# Substitutions in a nanobody directed at a NifB/NifX-related protein

The target, a bacterial nitrogenase molybdenum-iron cofactor biosynthesis protein (NifB/NifX-related): MKIAIPLVHGKLSQHFGHCEEFVLLEIGADNKSIAGKSLHQPPAHEPGVLPRWLGELGADVIIAGGMGRRAQDLFTDNGIKVVVGAAAEAPEKLVTDYLQNTLVVGENYCDH

The starting nanobody: EVQLVESGGGLVQAGGSLRLSCVASGITISGSRMAWYRQPPGNERDWVATIFGSKTFYADSVKGRFTVSRDNAKNTLYLQMNSLEPEDTATYYCWDNESMIWGQGTLVTVSS

Predicted structure:
Amino acid sequence: MKIAIPLVHGKLSQHFGHCEEFVLLEIGADNKSIAGKSLHQPPAHEPGVLPRWLGELGADVIIAGGMGRRAQDLFTDNGIKVVVGAAAEAPEKLVTDYLQNTLVVGENYCDH
Amino acid sequence: EVQLVESGGGLVQAGGSLRLSCVASGITISGSRMAWYRQPPGNERDWVATIFGSKTFYADSVKGRFTVSRDNAKNTLYLQMNSLEPEDTATYYCWDNESMIWGQGTLVTVSS
């Protein structure tokens, strides 16, 4: 399983469109450990470009802070599970909490 | 209970072809995001291919050689492997993203 997280200054970017890079965390066969980590420079931020690009990298899940409903739909259309409302934490912490079902998420402002 | 059972592995000469199957029970694969992974001897589990609806994604190392597909009536996922190379030698695993369940694996050995 590969989990994508948009980053700014090494932590989750709360503004999806303002991330500097994406990290892909590769989950071990035990479904608990982080087996690998890779950093990727995103292509131009245009509708549908990021979901397709992350799909081509094998991303199964994206964990984000805020994400508009149209962007969420484009990720799900590419079969990428979307988790919104996550705090600006280190990616390893977010993934560990996600795998343990202890990740706390707030409301996504884009739904209001 | 979700179960995934892989089959179709074996010994094949370089340049040959092989078709792997993954029979699912406890889920309906038509609505699932499913993937093939492989674990070369002594290495970590690597992503190979993903299917979700009509969308397919492939690792660069297998593009143009491998095809992921499914038969919804048989609740079975397939991996058609063509132009096999010695570096394709691995145990191949079926993965369901929603249940986070692995199959038991099927060994593929490609001899030169």
């Amino acid at each position: 399983m590969k989990i994508a997280i948009p980053l700014v200054h090494g932590k989750l970017s709360q503004h999806f469109g303002h991330c500097e890079e994406f990290v892909l965390l590769e989950i071990g066969a035990d479904n608990k450990s982080i087996a690998g980590k890779s950093l990727h420079q995103p292509p131009a931020h245009e509708p549908g470009v990021l979901p397709r690009w992350l799909g081509e990298l094998g991303a199964d899940v994206i964990i984000a802070g805020g994400m508009g409903r149209r962007a969420q739909d484009l990720f799900t259309d590419n079969g990428i599970k979307v988790v919104v409302g996550a705090a600006a934490e280190a990616p390893e912490k977010l993934v560990t909490d996600y795998l343990q079902n202890t990740l706390v998420v707030g409301e996504n402002y884009c739904d209001h | 209970e979700v179960q995934l059972v892989e089959s179709g592995g074996g010994l094949v000469q370089a340049g040959g072809s092989l078709r792997l199957s993954c029979v699912a029970s406890g889920i309906t694969i038509s609505g699932s995001r499913m993937a093939w992974y492989r674990q070369p001897p002594g290495n970590e589990r690597d992503w190979v291919a993903t299917i979700f609806g009509s969308k397919t994604f492939y690792a660069d190392s297998v593009k143009g050689r491998f095809t992921v597909s499914r038969d919804n009536a048989k609740n079975t996922l397939y991996l058609q492997m063509n132009s096999l190379e010695p570096e394709d030698t691995a145990t191949y695993y079926c993965w369901d993203n929603e249940s986070m369940i692995w199959g038991q694996g099927t060994l593929v050995t490609v001899s030169s």

All structures and effects of substitutions were computed rather than measured. Residues are numbered sequentially along each chain, without an antibody numbering scheme.

The site comprised the target's M1, A29 and N31 and two helix ends running into loops, G55 to D60 and D77 to G79. The nanobody met it with all three CDRs and several framework residues. Each mutant was made from, and compared with, the best sequence so far, called the working design.

## 1. Positions 52 and 95

The first mutant combined F to K at position 52 (CDR2) with W to R at position 95 (CDR3). F52 had rested against target N78 and G79, and W95 against target M1 and N31. The mutant came out far behind in the prediction, with no reliable binding geometry. Flexible, charged chains probably replaced the broad aromatic surfaces poorly.

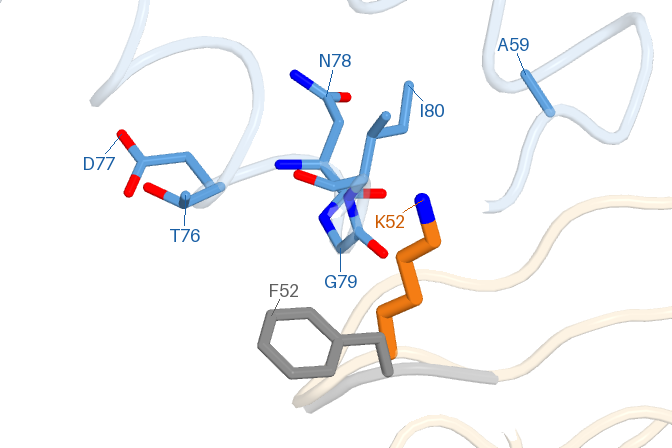
F to K at position 52, overlaid on the earlier pose near target N78 and G79, with the old side chain gray, the new orange and target residues blue. Each close-up shows one of several predicted models, with close polar atoms joined by dashes; the text counts only contacts that most of the models share.

## 2. Positions 33 and 52

R to S at position 33 (CDR1) accompanied F to W at position 52. R33 had formed a salt bridge with target D60 and hydrogen bonds to the backbone of target A59 and N78, while it and F52 both touched target G79. The calculation strongly disfavored the pair and left the complex unsettled. Serine lacks arginine's reach and charge, although the bulkier tryptophan may also have mattered.

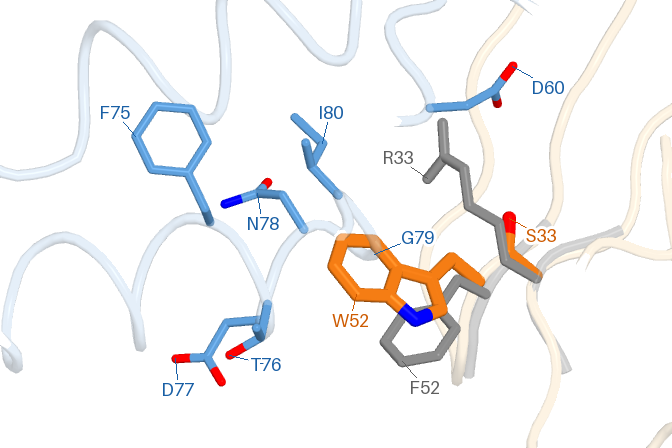
R to S at position 33 and F to W at position 52, overlaid on the earlier pose near target D60, N78 and G79.

## 3. Positions 52 and 97

F to K at position 52, beside target N78 and G79, was next paired with N to G at position 97, where the CDR3 asparagine had touched target D60. Predicted binding weakened greatly, and no dependable pose emerged. Sharing K52 with the first mutant cast suspicion on that lysine without isolating its effect.

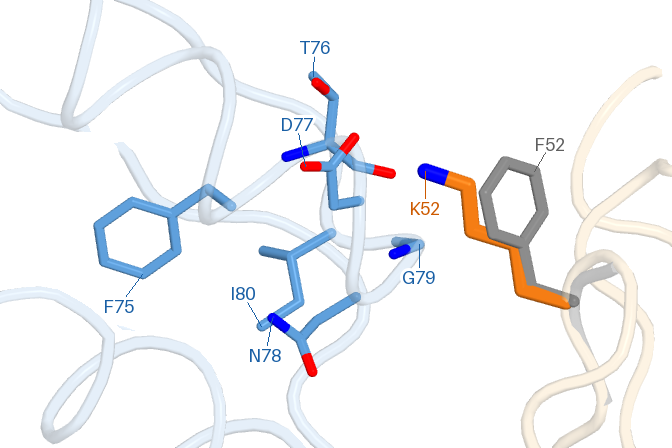
F to K at position 52, overlaid on the earlier pose near target D77 to G79.

## 4. Positions 33 and 58

This mutant carried R to M at position 33, the partner of target D60, and Y to R at position 58 (CDR2), where tyrosine had only grazed target E56. It fell far behind in the prediction and could not be placed with confidence. Methionine is long but uncharged, so losing the salt bridge and backbone hydrogen bonds was a plausible cause.

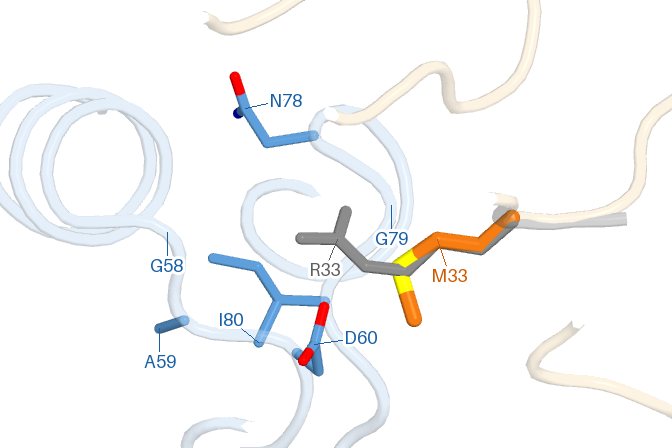
R to M at position 33, overlaid on the earlier pose near target A59, D60 and N78.

## 5. Positions 52 and 55

F to W at position 52 came with K to P at position 55. Both original CDR2 residues had touched target N78, with F52 also reaching target G79 and K55 target D77. The calculation weighed heavily against the mutant, whose placement was uncertain. Tryptophan may have crowded the site, or proline may have distorted the loop.

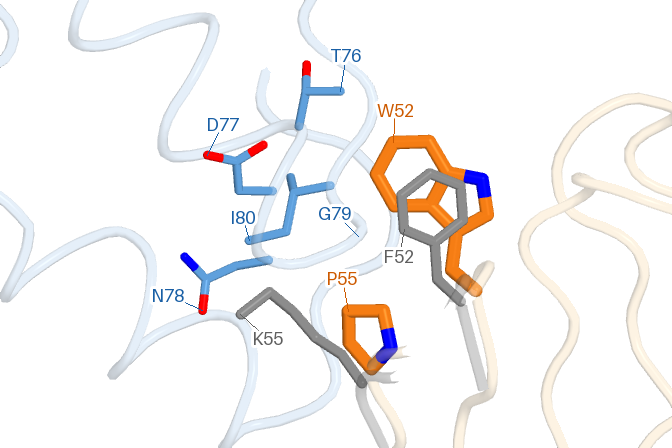
F to W at position 52 and K to P at position 55, near target D77 to G79.

## 6. Positions 55 and 57

The substitutions were K to Y at position 55 and F to N at position 57. K55 had lain against target D77 and N78, and F57, also in CDR2, across target G55, E56 and N78. Together they were predicted to weaken binding sharply, leaving no trustworthy pose. Losing either the charge near target D77 or the ring against the helix could have been responsible.

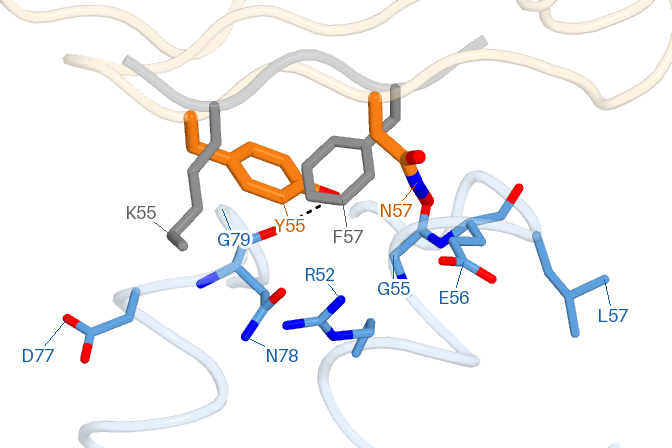
K to Y at position 55 and F to N at position 57, near target G55, E56, D77 and N78.

## 7. Positions 55 and 57

The same residues, with the same contacts, underwent K to V at position 55 and F to K at position 57. This mutant also came out far behind, without a well-defined predicted complex. A lysine near acidic target E56 apparently could not compensate for the two side chains removed.

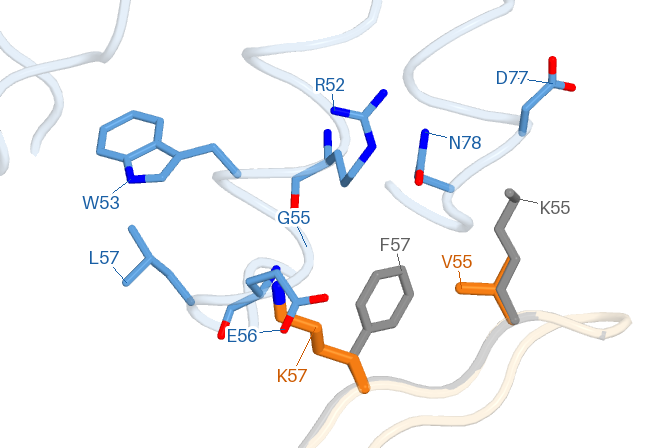
K to V at position 55 and F to K at position 57, overlaid on the earlier pose near target G55, E56, D77 and N78.

## 8. Positions 53 and 58

G to K at position 53 was combined with Y to R at position 58. In CDR2, G53 had made no consistent target contact, and Y58 had only brushed target E56. The calculation favored the pair, and both joined the working design.

K53 still had no regular partner, and R58 remained marginal to target E56. Elsewhere, binder W95 traded contact with target N31 for target D60. Added positive charge may have suited this acidic site, but the direct contacts did not explain the gain. That R58 was acceptable here pointed toward M33 as the problem in mutant 4.

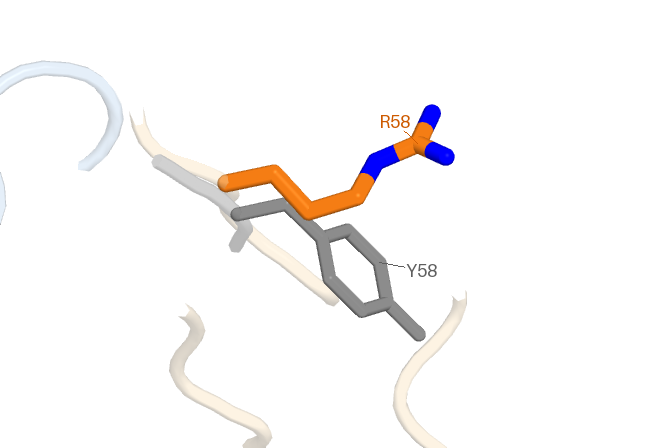
Y to R at position 58, with no target residue close enough to be drawn.

## 9. Position 33

R to P at position 33 replaced the side chain linking target D60 to the neighboring backbone. Alone, it was predicted to weaken binding severely, and the pose became unreliable. Like serine and methionine, proline cannot form a salt bridge, which suggested a need for positive charge here.

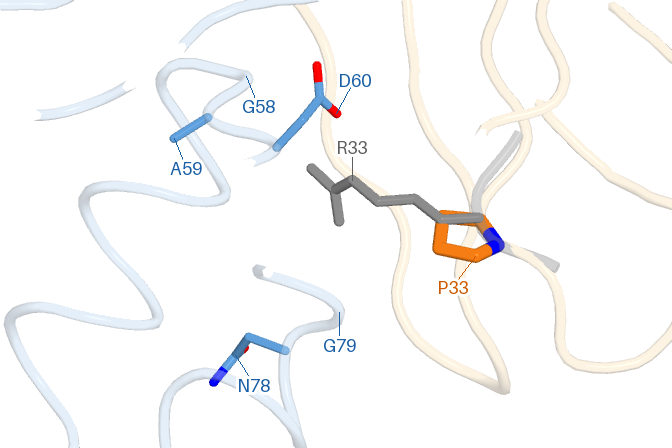
R to P at position 33, overlaid on the earlier pose near target A59, D60 and N78.

## 10. Position 57

F to V at position 57 changed the residue then covering target G55 and E56. The mutant came out far behind in the prediction, with no convincing arrangement of the chains. Hydrophobicity alone seemed insufficient: glycine leaves a helix backbone exposed, and a flat ring can cover it better than short, branched valine.

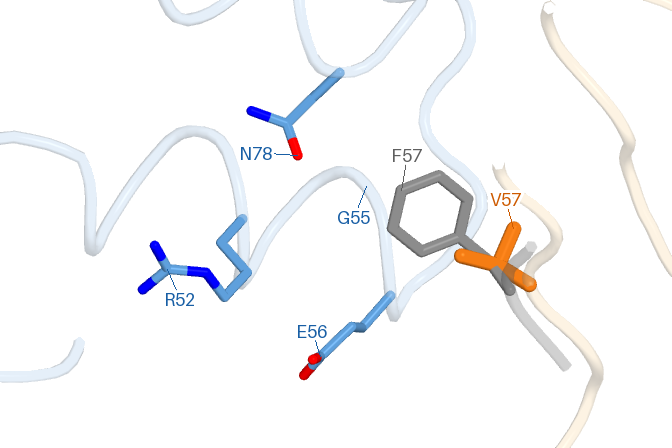
F to V at position 57, near target G55 and E56.

## 11. Positions 55 and 57

K to Q at position 55 was paired with F to S at position 57. K55 had by then been hydrogen bonding to target N78 and the backbone of target D77, while F57 covered target G55 and E56. The calculation strongly disfavored the mutant and yielded no secure pose. Given the valine result, losing the ring could have sufficed, so glutamine's effect remained unknown.

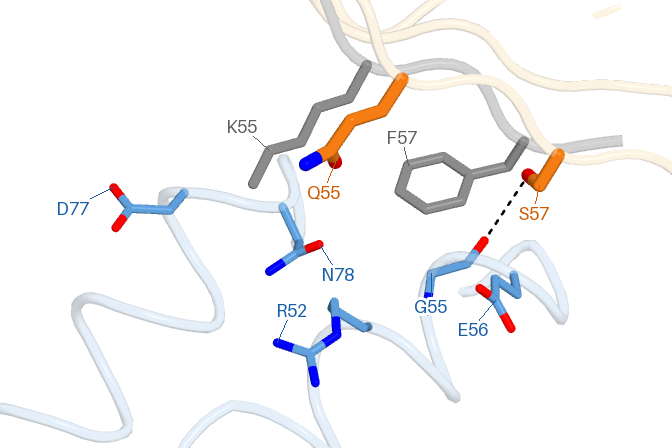
K to Q at position 55 and F to S at position 57, near target G55, E56, D77 and N78.

## 12. Positions 32 and 98

This mutant introduced S to L at position 32 (CDR1) and E to P at position 98 (CDR3). Neither original residue had touched the target consistently. The pair came out ahead in the prediction and was carried forward.

Neither new residue made a lasting contact, and binder W102 lost its hydrogen bond to target N31, so contacts offered no explanation. Proline may have stiffened CDR3, or removing glutamate may have eased repulsion from the acidic site, but leucine's contribution could not be separated.

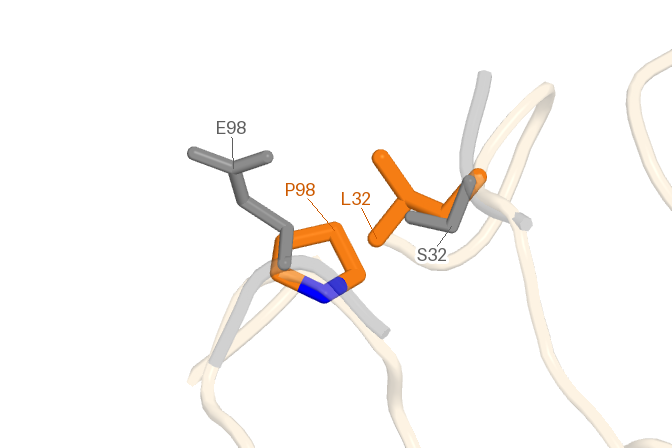
S to L at position 32 and E to P at position 98, with no target residue close enough to be drawn.

## 13. Position 52

F to M at position 52 altered the contact with target N78 and G79. Predicted binding weakened markedly, and the nanobody had no reliable placement. Methionine is hydrophobic and similar in size, so the rigid, flat shape of phenylalanine probably mattered.

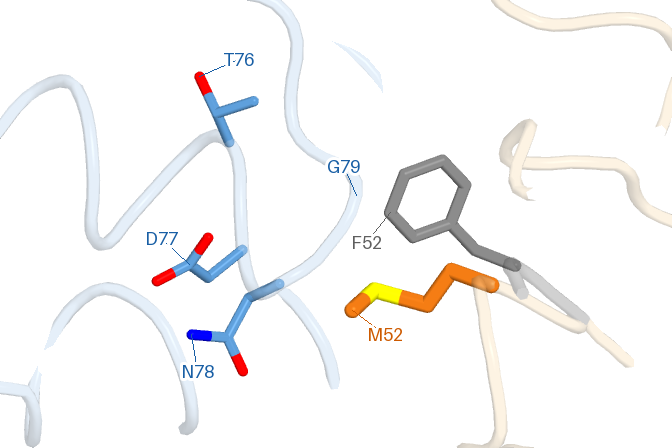
F to M at position 52, near target D77 to G79.

## 14. Position 33

R to K at position 33 exchanged one basic residue for another. R33 had formed the salt bridge to target D60 and hydrogen bonds to the backbone of target A59, N78 and G79. The substitution was predicted to strengthen binding and entered the working design.

K33 kept the salt bridge and the bonds to target A59 and G79, but lost the bond to target N78. Binder F52 gained contact with target D77. Lysine's smaller tip may have preserved the charge pairing while letting the nearby ring settle closer.

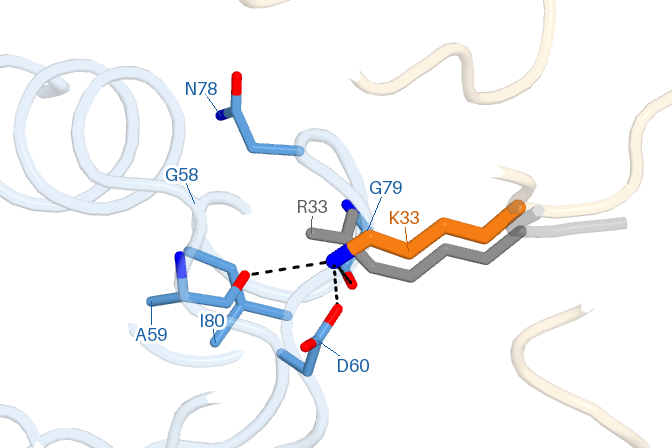
R to K at position 33, near target A59, D60, N78 and G79.

## 15. Position 52

F to S at position 52 replaced a ring that now spanned target D77, N78 and G79. The calculation placed this mutant far behind. S52 only skimmed target G79. Binder K55 gained contact with target N78 but lost its hydrogen bond to the backbone of target D77, and binder W102 lost its packing against target A29. Serine was probably too small to hold the interface in place.

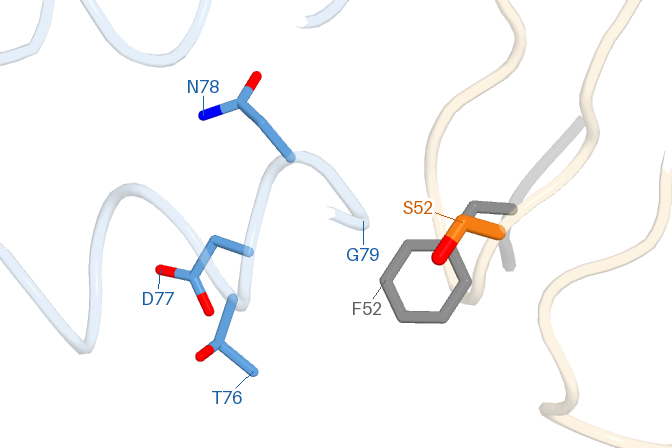
F to S at position 52, near target D77 to G79.

## 16. Position 52

F to G at position 52 removed the side chain lying over target D77 to G79. It was predicted to weaken binding greatly and gave no credible pose. As with methionine and serine, loss of the aromatic surface was the likely reason.

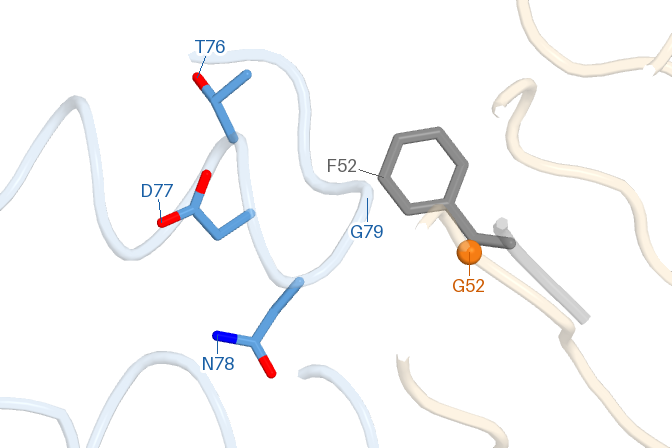
F to G at position 52, near target D77 to G79.

## What the target wants from a binder

Mutant 14 was the best overall, far ahead of the start and with a confidently predicted interface. It carried L32, K33, K53, R58 and P98.

Its sequence: EVQLVESGGGLVQAGGSLRLSCVASGITISGLKMAWYRQPPGNERDWVATIFKSKTFRADSVKGRFTVSRDNAKNTLYLQMNSLEPEDTATYYCWDNPSMIWGQGTLVTVSS

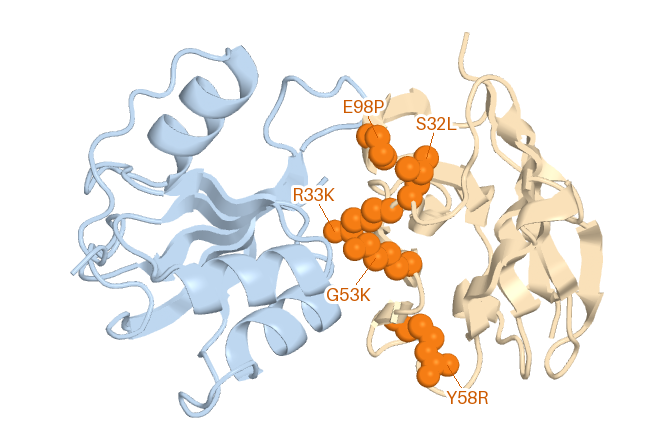
The final complex, with the target pale blue, the binder pale orange and side chains that differ from the start as orange spheres.

The predictions favored a positive side chain at binder position 33, lysine over arginine, to engage target D60 and the nearby backbone. They favored phenylalanine at position 52, over target D77 to G79, and at position 57, against target G55, E56 and N78.

Binder K55, bonded to the backbone of target D77, and W95, against target M1 and D60, were replaced only in pairs, so their individual importance remained uncertain. Binder Y37, R45, W47, M100 and W102 completed the interface but were never varied.

Beyond the main contacts, the predictions favored two pairs of substitutions, each of which raised the nanobody's net charge. They argued against neutral residues at position 33 and against small or flexible replacements for either phenylalanine.